# Editing a minibinder against a Motilibacter BON domain protein

The target is a BON domain-containing protein from Motilibacter, possibly just one domain of it: MSNWLTTARGNLVNLEQCVSIYVEQVPSDGAWGLRAEVVAGPANTVLGLGRFADEASARLALDAVRKRVAGLTSAHLDLRDEPSNW

The starting design is a 93-residue minibinder: SEEEKNFNLPARITSMGILTNLAKSLAKNNFSPETAAEFISEIDEIAAAFKKAVADYKSGKISVAEAKAAMDKSNSELVELIKEILDEAEKLQ

This is the structural model for those sequences.
């Protein structure tokens, strides 16, 4: 049926509508973003799925997405940044 | 401060929050309640160590270097645990 992901901000993204899903280091602060390019109107839009402190964490999240899309796991992916008293 | 900016504490906190939720979501959604609870207990132990490092750093009990080492250790442990969760989940398919 549908491959949906809950982003860090709590939005739902349809993974079947993604043109690409990738990892990119954020130039302004060096964090690592998991991003998706989605079809939106006359031009595609880039959405942030999650933000990570290092490349290994971001690539692990990308691997989780890859496995979900490939049907190798049966779970809705939830990348919400849960409120915490950190 | 220059050390705090280069340290990027906000990104580290956000990253652990996301990884913790991802780990718990994977555990809850791919395993029996009993197995999920075991994973969640491990996740909570790692998160607690990270939270302690944050608190100790903010209170001045440990240096930036000590905080970074403790946070990197917790992050590494959580990454490895998530890899295990994903591998075990795949075996169930």
């Amino acid at each position: 049926m549908s491959n949906w992901l809950t982003t860090a901000r709590g939005n739902l993204v349809n993974l079947e509508q993604c043109v690409s899903i990738y990892v990119e280091q954020v130039p302004s602060d060096g964090a690592w973003g998991l991003r998706a390019e989605v079809v939106a109107g006359p031009a595609n839009t880039v959405l942030g799925l999650g933000r990570f402190a290092d490349e290994a964490s971001a690539r692990l999240a990308l691997d989780a997405v890859r496995k979900r899309v490939a049907g190798l796991t049966s779970a809705h992916l939830d990348l919400r940044d849960e409120p915490s008293n950190w | 401060s220059e050390e705090e900016k280069n340290f990027n504490l906000p990104a580290r906190i956000t990253s652990m929050g996301i990884l913790t939720n991802l780990a718990k979501s994977l555990a809850k959604n791919n395993f029996s309640p009993e197995t999920a609870a075991e994973f969640i207990s491990e996740i909570d132990e790692i998160a607690a160590a990270f939270k302690k490092a944050v608190a100790d750093y903010k209170s001045g009990k440990i240096s930036v270097a000590e905080a970074k080492a403790a946070m990197d250790k917790s992050n590494s442990e959580l990454v490895e645990l998530i890899k295990e969760i994903l591998d075990e989940a795949e075996k169930l398919q």

The target's site includes a strand carrying Phe52, a helical face running from Ser57 to Lys67, and a long loop stretch from Gly71 to Glu82, with Trp86 at the chain's end. The binder meets it with helices 2, 3 and 4.

All structures and outcomes here are computed, with predicted models judged at their interface, and none is measured. Each mutant is compared with the reference, the best design so far, beginning with the starting design.

## Lys51His

If Lys51His were made, would binding to the target suffer?

Prediction: Yes, it would suffer.

In binder helix 3, Lys51 lies against the target's Trp86. Histidine finds no stable contact, and the binder's Ile13 and Phe50 lose that tryptophan too. Lysine's long chain may help hold the ring in place. Lys51 stays.

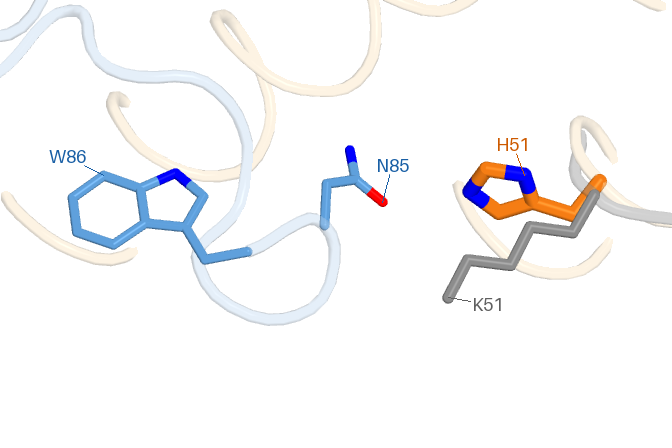
Lys51His beside target Asn85 and Trp86, with the old side chain gray, the new one orange and target residues blue. Throughout, dashed lines are the polar contacts of just the one model drawn; the discussion ignores those that don't recur across predictions.

## Ile82Leu

Does Ile82Leu make this binder stickier?

Prediction: No, about equally sticky.

Either side chain reaches from helix 4 to the target's Leu60, which seems content with both hydrophobic isomers. The binder's Lys83 and Leu86 also come to touch Leu60, while its Asn21 loses a hydrogen bond and its Asp87 a salt bridge. The reference keeps isoleucine.

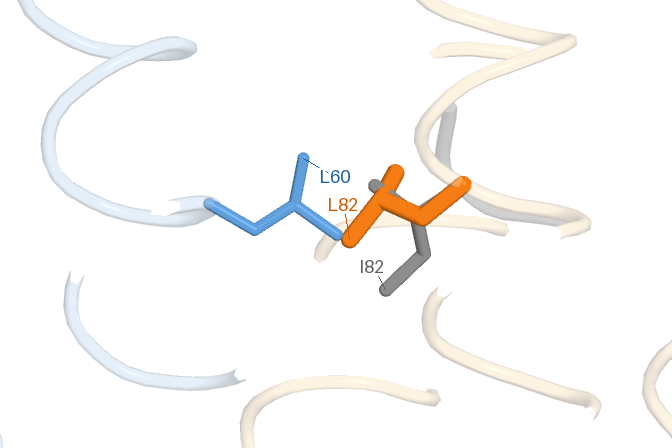
Ile82Leu beside target Leu60.

## Leu86Phe

Could you say whether Leu86Phe is a favourable change for binding?

Prediction: No, it is strongly unfavourable.

Leu86, in binder helix 4, rests on the target's small Ala64. Phenylalanine also reaches target Leu60 and Lys67, but the binder's Leu22, Asn30 and Val79 each lose a contact. The ring probably props the surfaces apart, and the edit is dropped.

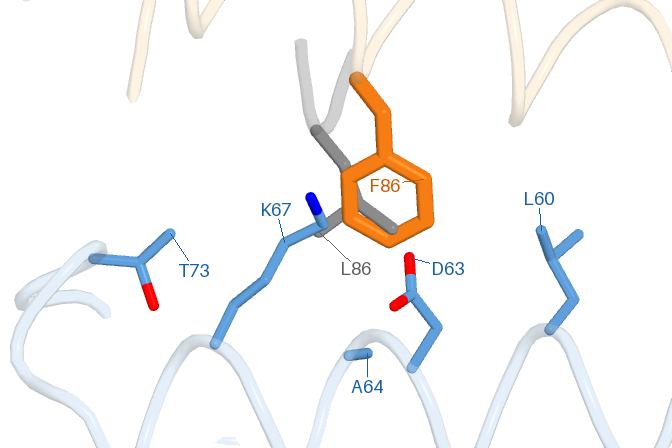
Leu86Phe with target Leu60, Ala64 and Lys67.

## Asn29Thr

Would Asn29Thr make the binder better?

Prediction: Probably not; it looks worse.

Binder position 29, in helix 2, touches the target's loop residue Ala75 as either asparagine or threonine. No contact is lost, and the binder's Lys83 gains one with target Leu60, so the contacts leave the decline unexplained. The reference is unchanged.

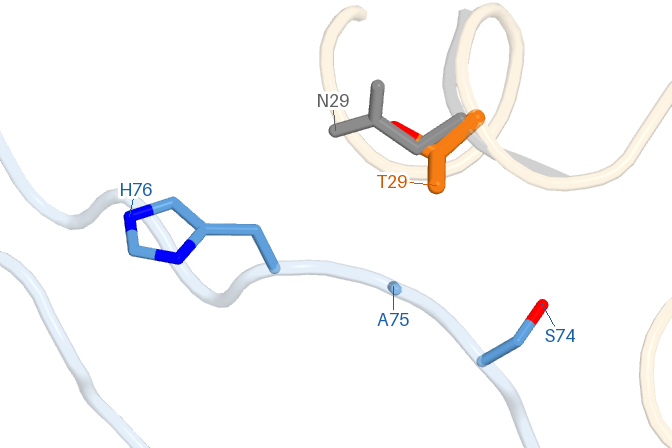
Asn29Thr near target Ser74, Ala75 and His76.

## Asn29Asp

Is binding to the target worse or better with Asn29Asp?

Prediction: Better.

Aspartate keeps the contact with target Ala75 and adds a hydrogen bond to the backbone of target His76. It has nearly asparagine's shape, but its carboxylate is a stronger acceptor, which plausibly suits an exposed backbone NH. This mutant becomes the reference.

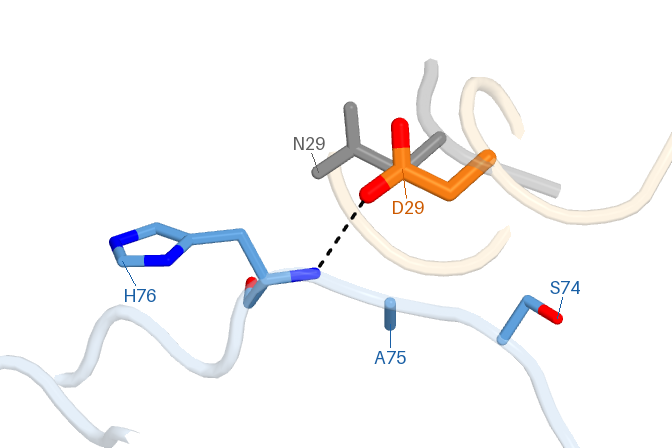
Asn29Asp near target Ser74, Ala75 and His76.

## Ala11Leu

Can you tell me if Ala11Leu compromises binding?

Prediction: It doesn't; it strengthens it.

Early in binder helix 2, Ala11 only grazes the target's Ala53. Leucine settles against target Ala31, Arg51, Phe52 and Ala53, probably covering nonpolar surface that a methyl group cannot reach. Leu11 joins Asp29 in the reference.

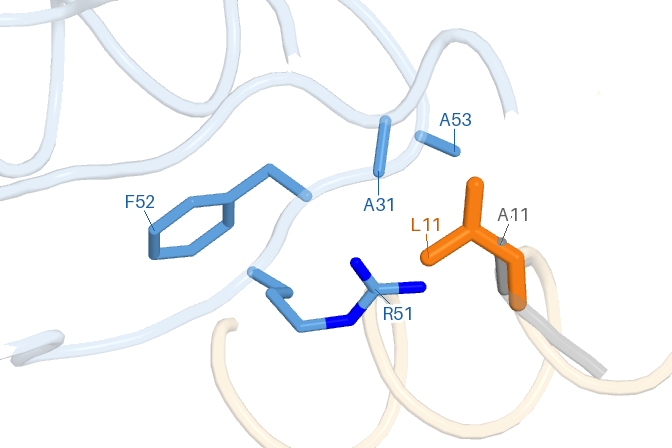
Ala11Leu with target Ala31, Arg51, Phe52 and Ala53.

## Arg12Ile

If Arg12Ile were made, would binding suffer?

Prediction: No, it would hold steady.

One step along the helix, arginine and isoleucine alike merely brush the target's Ala53. A hydrophobic side chain presumably earns little when it has almost nothing to cover. Arg12 stays.

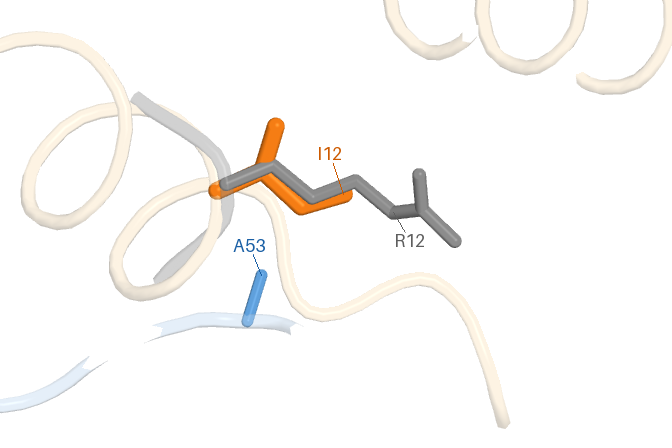
Arg12Ile near target Ala53.

## Asn30Leu

Does Asn30Leu make the binder stickier to the target?

Prediction: No, about as sticky as before.

Asn30, in binder helix 2, hydrogen-bonds to the backbone of target Ser74. Leucine gives that up and leans on target Ala75, while the binder's Gly17 and Thr20 pick up target Glu82. Gains and losses may cancel, and the edit is not kept.

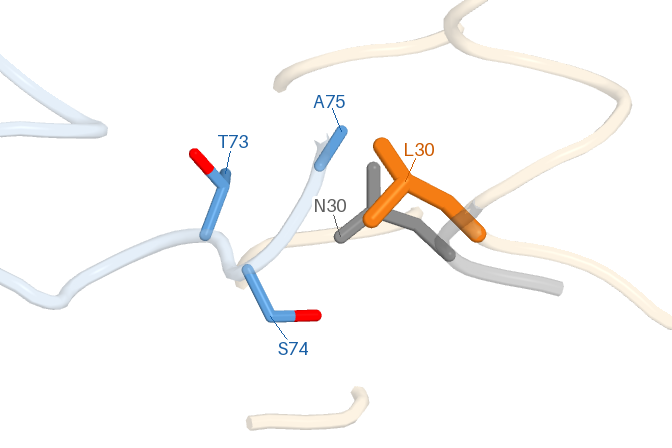
Asn30Leu near target Thr73, Ser74 and Ala75.

## Leu86Asp

Would you call Leu86Asp a favourable change for binding?

Prediction: No, it is highly unfavourable.

In the current reference, the binder's Leu86 touches target Ala64 and Lys67. Aspartate forms a salt bridge with Lys67, but leaves Ala64 and puts its negative charge near target Asp63. Together with the phenylalanine mutant, this suggests a spot suited to a medium-sized nonpolar side chain. Leucine remains.

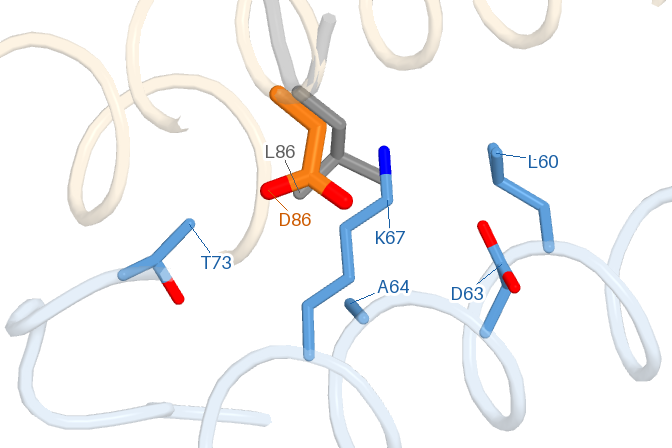
Leu86Asp with target Asp63, Ala64 and Lys67.

## Glu90Tyr

Would Glu90Tyr improve the binder?

Prediction: Probably not; it comes out worse.

Glu90, in binder helix 4, pairs with the target's Lys67 and touches its Leu72. Tyrosine keeps only the Leu72 contact, and the binder's Asp87 loses its own salt bridge to Lys67. The ring apparently cannot make up for the lost charge pairing, so Glu90 stays.

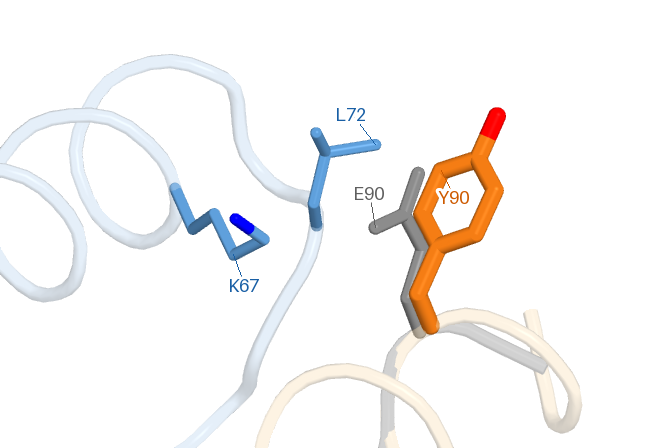
Glu90Tyr with target Lys67 and Leu72.

## Asp29Tyr

Is binding worse or better with Asp29Tyr?

Prediction: Much worse.

The binder's Asp29 touches target Ala75 and bonds to the His76 backbone. With tyrosine, the complex cannot be modelled with confidence, so its contacts are unknown. A bulky ring may not fit against this loop, though that is conjecture. Asp29 is retained.

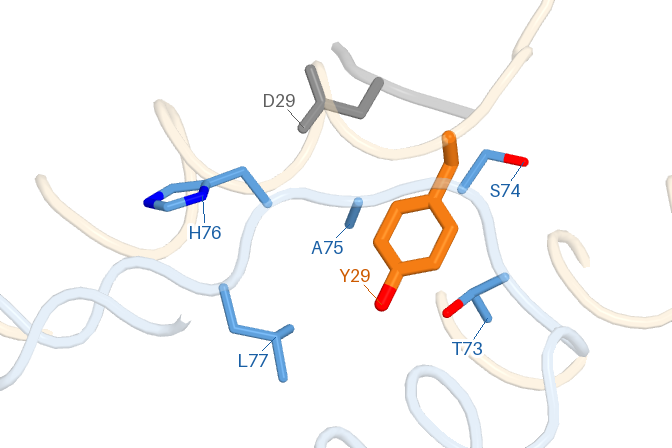
Asp29Tyr laid onto the earlier design's pose, near target Ser74, Ala75 and His76.

## Ile13Val

Does Ile13Val compromise binding?

Prediction: No, binding is intact.

Valine is a carbon shorter but still reaches from helix 2 to the target's Trp86, which may be all this position needs. The binder's Leu22 loses target Leu79 and its Asp29 loses the His76 bond, without evident cost, so that bond may not wholly explain aspartate's advantage. Ile13 stays.

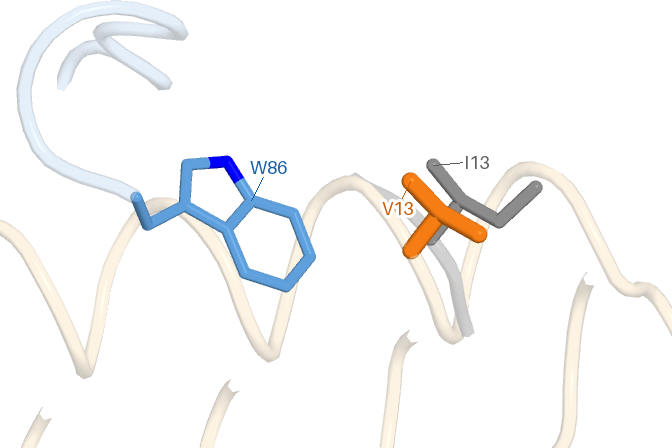
Ile13Val beside target Trp86.

## Gly17Ala

If Gly17Ala were made, would binding to the target suffer?

Prediction: No, it would actually improve.

Gly17, in binder helix 2, hardly reaches target Arg80, Asp81 and Trp86. Alanine's methyl group sits against Asp81 and Trp86. The binder's Asn21 and Ser25 also settle onto target Asp78, and its Lys51 bonds to the backbone of target Asn85. Alanine likely fills a small gap and may steady the helix, which glycine tends to loosen. The reference now carries Leu11, Ala17 and Asp29.

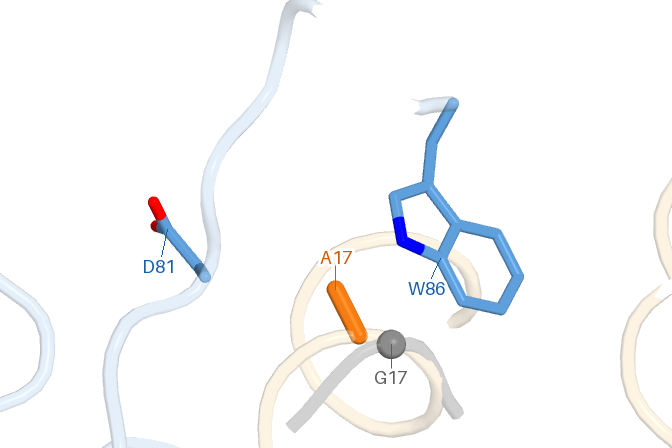
Gly17Ala with target Asp81 and Trp86.

## Leu19Lys

Does Leu19Lys make this binder stickier?

Prediction: No, it is about equally sticky.

Leu19, in helix 2, lies against target Phe52 and Ser57. Lysine keeps both contacts, its carbon chain probably standing in for leucine, and hydrogen-bonds to Ser57. At target Asp81, the binder's Thr14 gains a hydrogen bond while its Ala17 loses contact. The reference keeps Leu19.

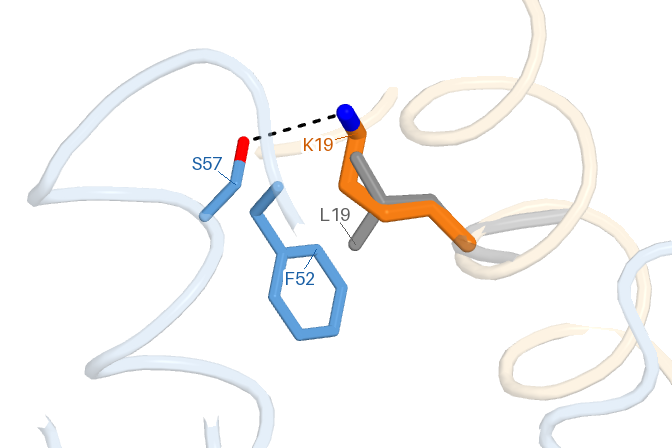
Leu19Lys with target Phe52 and Ser57.

## Ser15Arg

Could you say whether Ser15Arg is favourable for binding?

Prediction: No, unfavourable.

Ser15, in helix 2, touches target Phe52 and Ala53 and hydrogen-bonds to the Ala53 backbone. Arginine trades that bond for a salt bridge with target Asp54 and reaches target Ser57. Meanwhile the binder's Asn75 loses its bond to Asp54, and its Leu19 and Ala17 lose Ser57 and Asp81 respectively. The long side chain seems to displace existing partners, so serine stays.

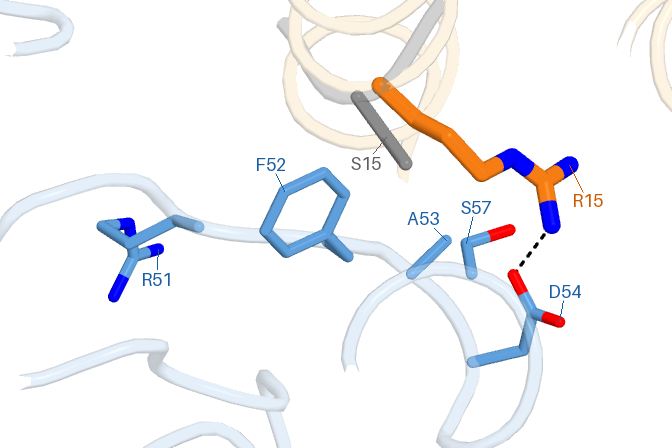
Ser15Arg with target Phe52, Ala53, Asp54 and Ser57.

## Asn30Ser

Would Asn30Ser make the binder better?

Prediction: Probably not; it looks unchanged.

Serine gives up asparagine's bond to the target's Ser74 backbone and only skims Ala75. The binder's Ser25 gains a bond to the backbone of target His76, while its Leu26 loses target Leu77. As with leucine here, the Ser74 bond appears dispensable. The reference keeps Asn30.

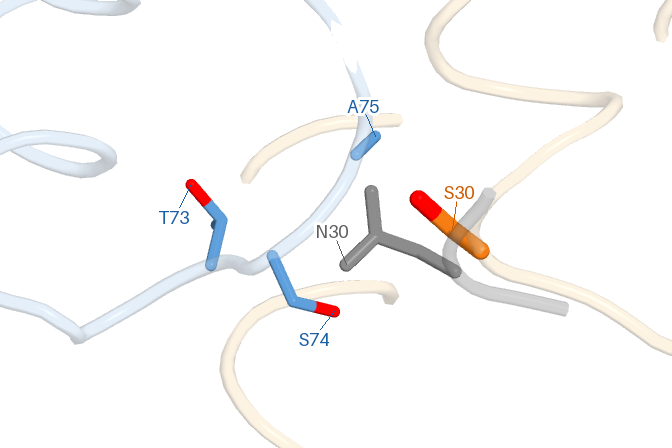
Asn30Ser near target Thr73, Ser74 and Ala75.

## Ile18Trp

Is binding to the target worse or better with Ile18Trp?

Prediction: Far worse.

Ile18, in helix 2, nestles among target Ala8, Gly50, Arg51, Phe52, Leu79 and Asp81. Tryptophan reaches target Leu34 and Ala61 and bonds to the Leu49 backbone, but leaves Ala8, Arg51 and Asp81. The binder's Thr14 and Ala17 also lose Asp81, and its Asn21 comes off target Asp78. The large ring probably forces the helix to sit differently. Ile18 stays.

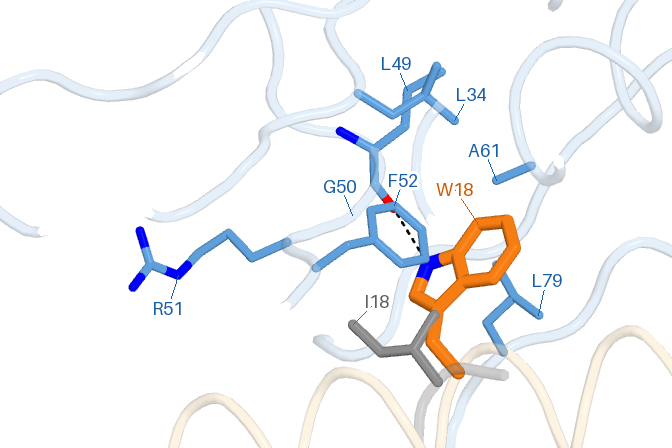
Ile18Trp with target Leu34, Leu49, Gly50, Phe52, Ala61 and Leu79.

## Gln93Val

Can you tell me if Gln93Val compromises binding?

Prediction: No, binding is intact.

Gln93, in the loop that ends the binder, touches target Leu72 and Thr73. Valine keeps only Leu72. A chain end is often mobile, which may be why the loss matters so little. The edit is not carried forward.

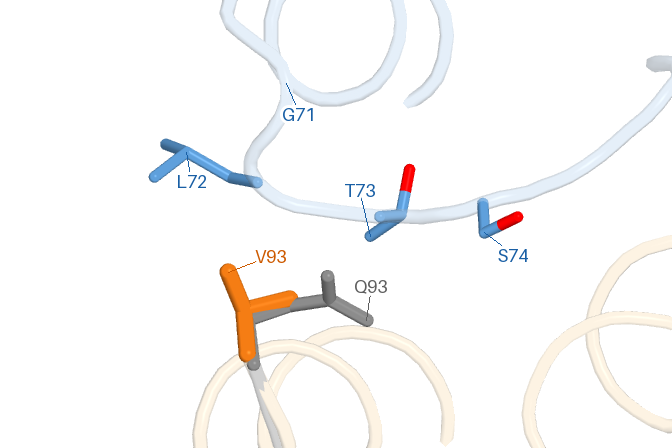
Gln93Val near target Leu72 and Thr73.

## The resulting design

The best design is Ala11Leu + Gly17Ala + Asn29Asp. It is predicted to be far better than the start, with a confidently modelled interface.

Its sequence is: SEEEKNFNLPLRITSMAILTNLAKSLAKDNFSPETAAEFISEIDEIAAAFKKAVADYKSGKISVAEAKAAMDKSNSELVELIKEILDEAEKLQ

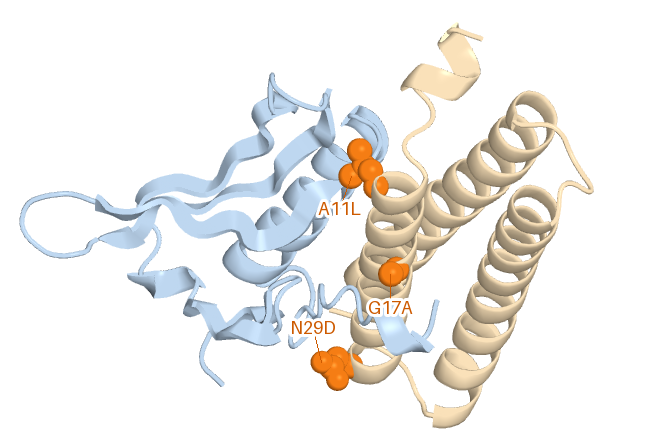
The whole final complex, with the target pale blue, the binder pale orange and the side chains that differ from the start as orange spheres.

## What this target wants from a binder

The predictions favour a closely fitted helix 2. On the binder, that means a hydrophobic leucine at 11 against the target's Phe52 region, a small serine at 15 bonding to its Ala53 backbone, and alanine at 17 beside its Asp81 and Trp86. They also favour a compact isoleucine at 18 between target Phe52 and Leu79, and aspartate at 29 facing the His76 backbone.

In helix 3, they favour lysine's long chain at 51 against target Trp86. In helix 4, they favour a medium-sized nonpolar residue at 86 over target Ala64, and an acid at 90 paired with target Lys67. Binder positions 12, 13, 19, 30, 82 and 93 tolerate the substitutions tried, without gain.

The predictions argue against aromatic rings at binder positions 18, 29, 51, 86 and 90, and against threonine at 29. They also discourage arginine at 15 and aspartate at 86, even though each forms a salt bridge. What they mostly reward here is a modest addition that leaves the neighbouring contacts in place.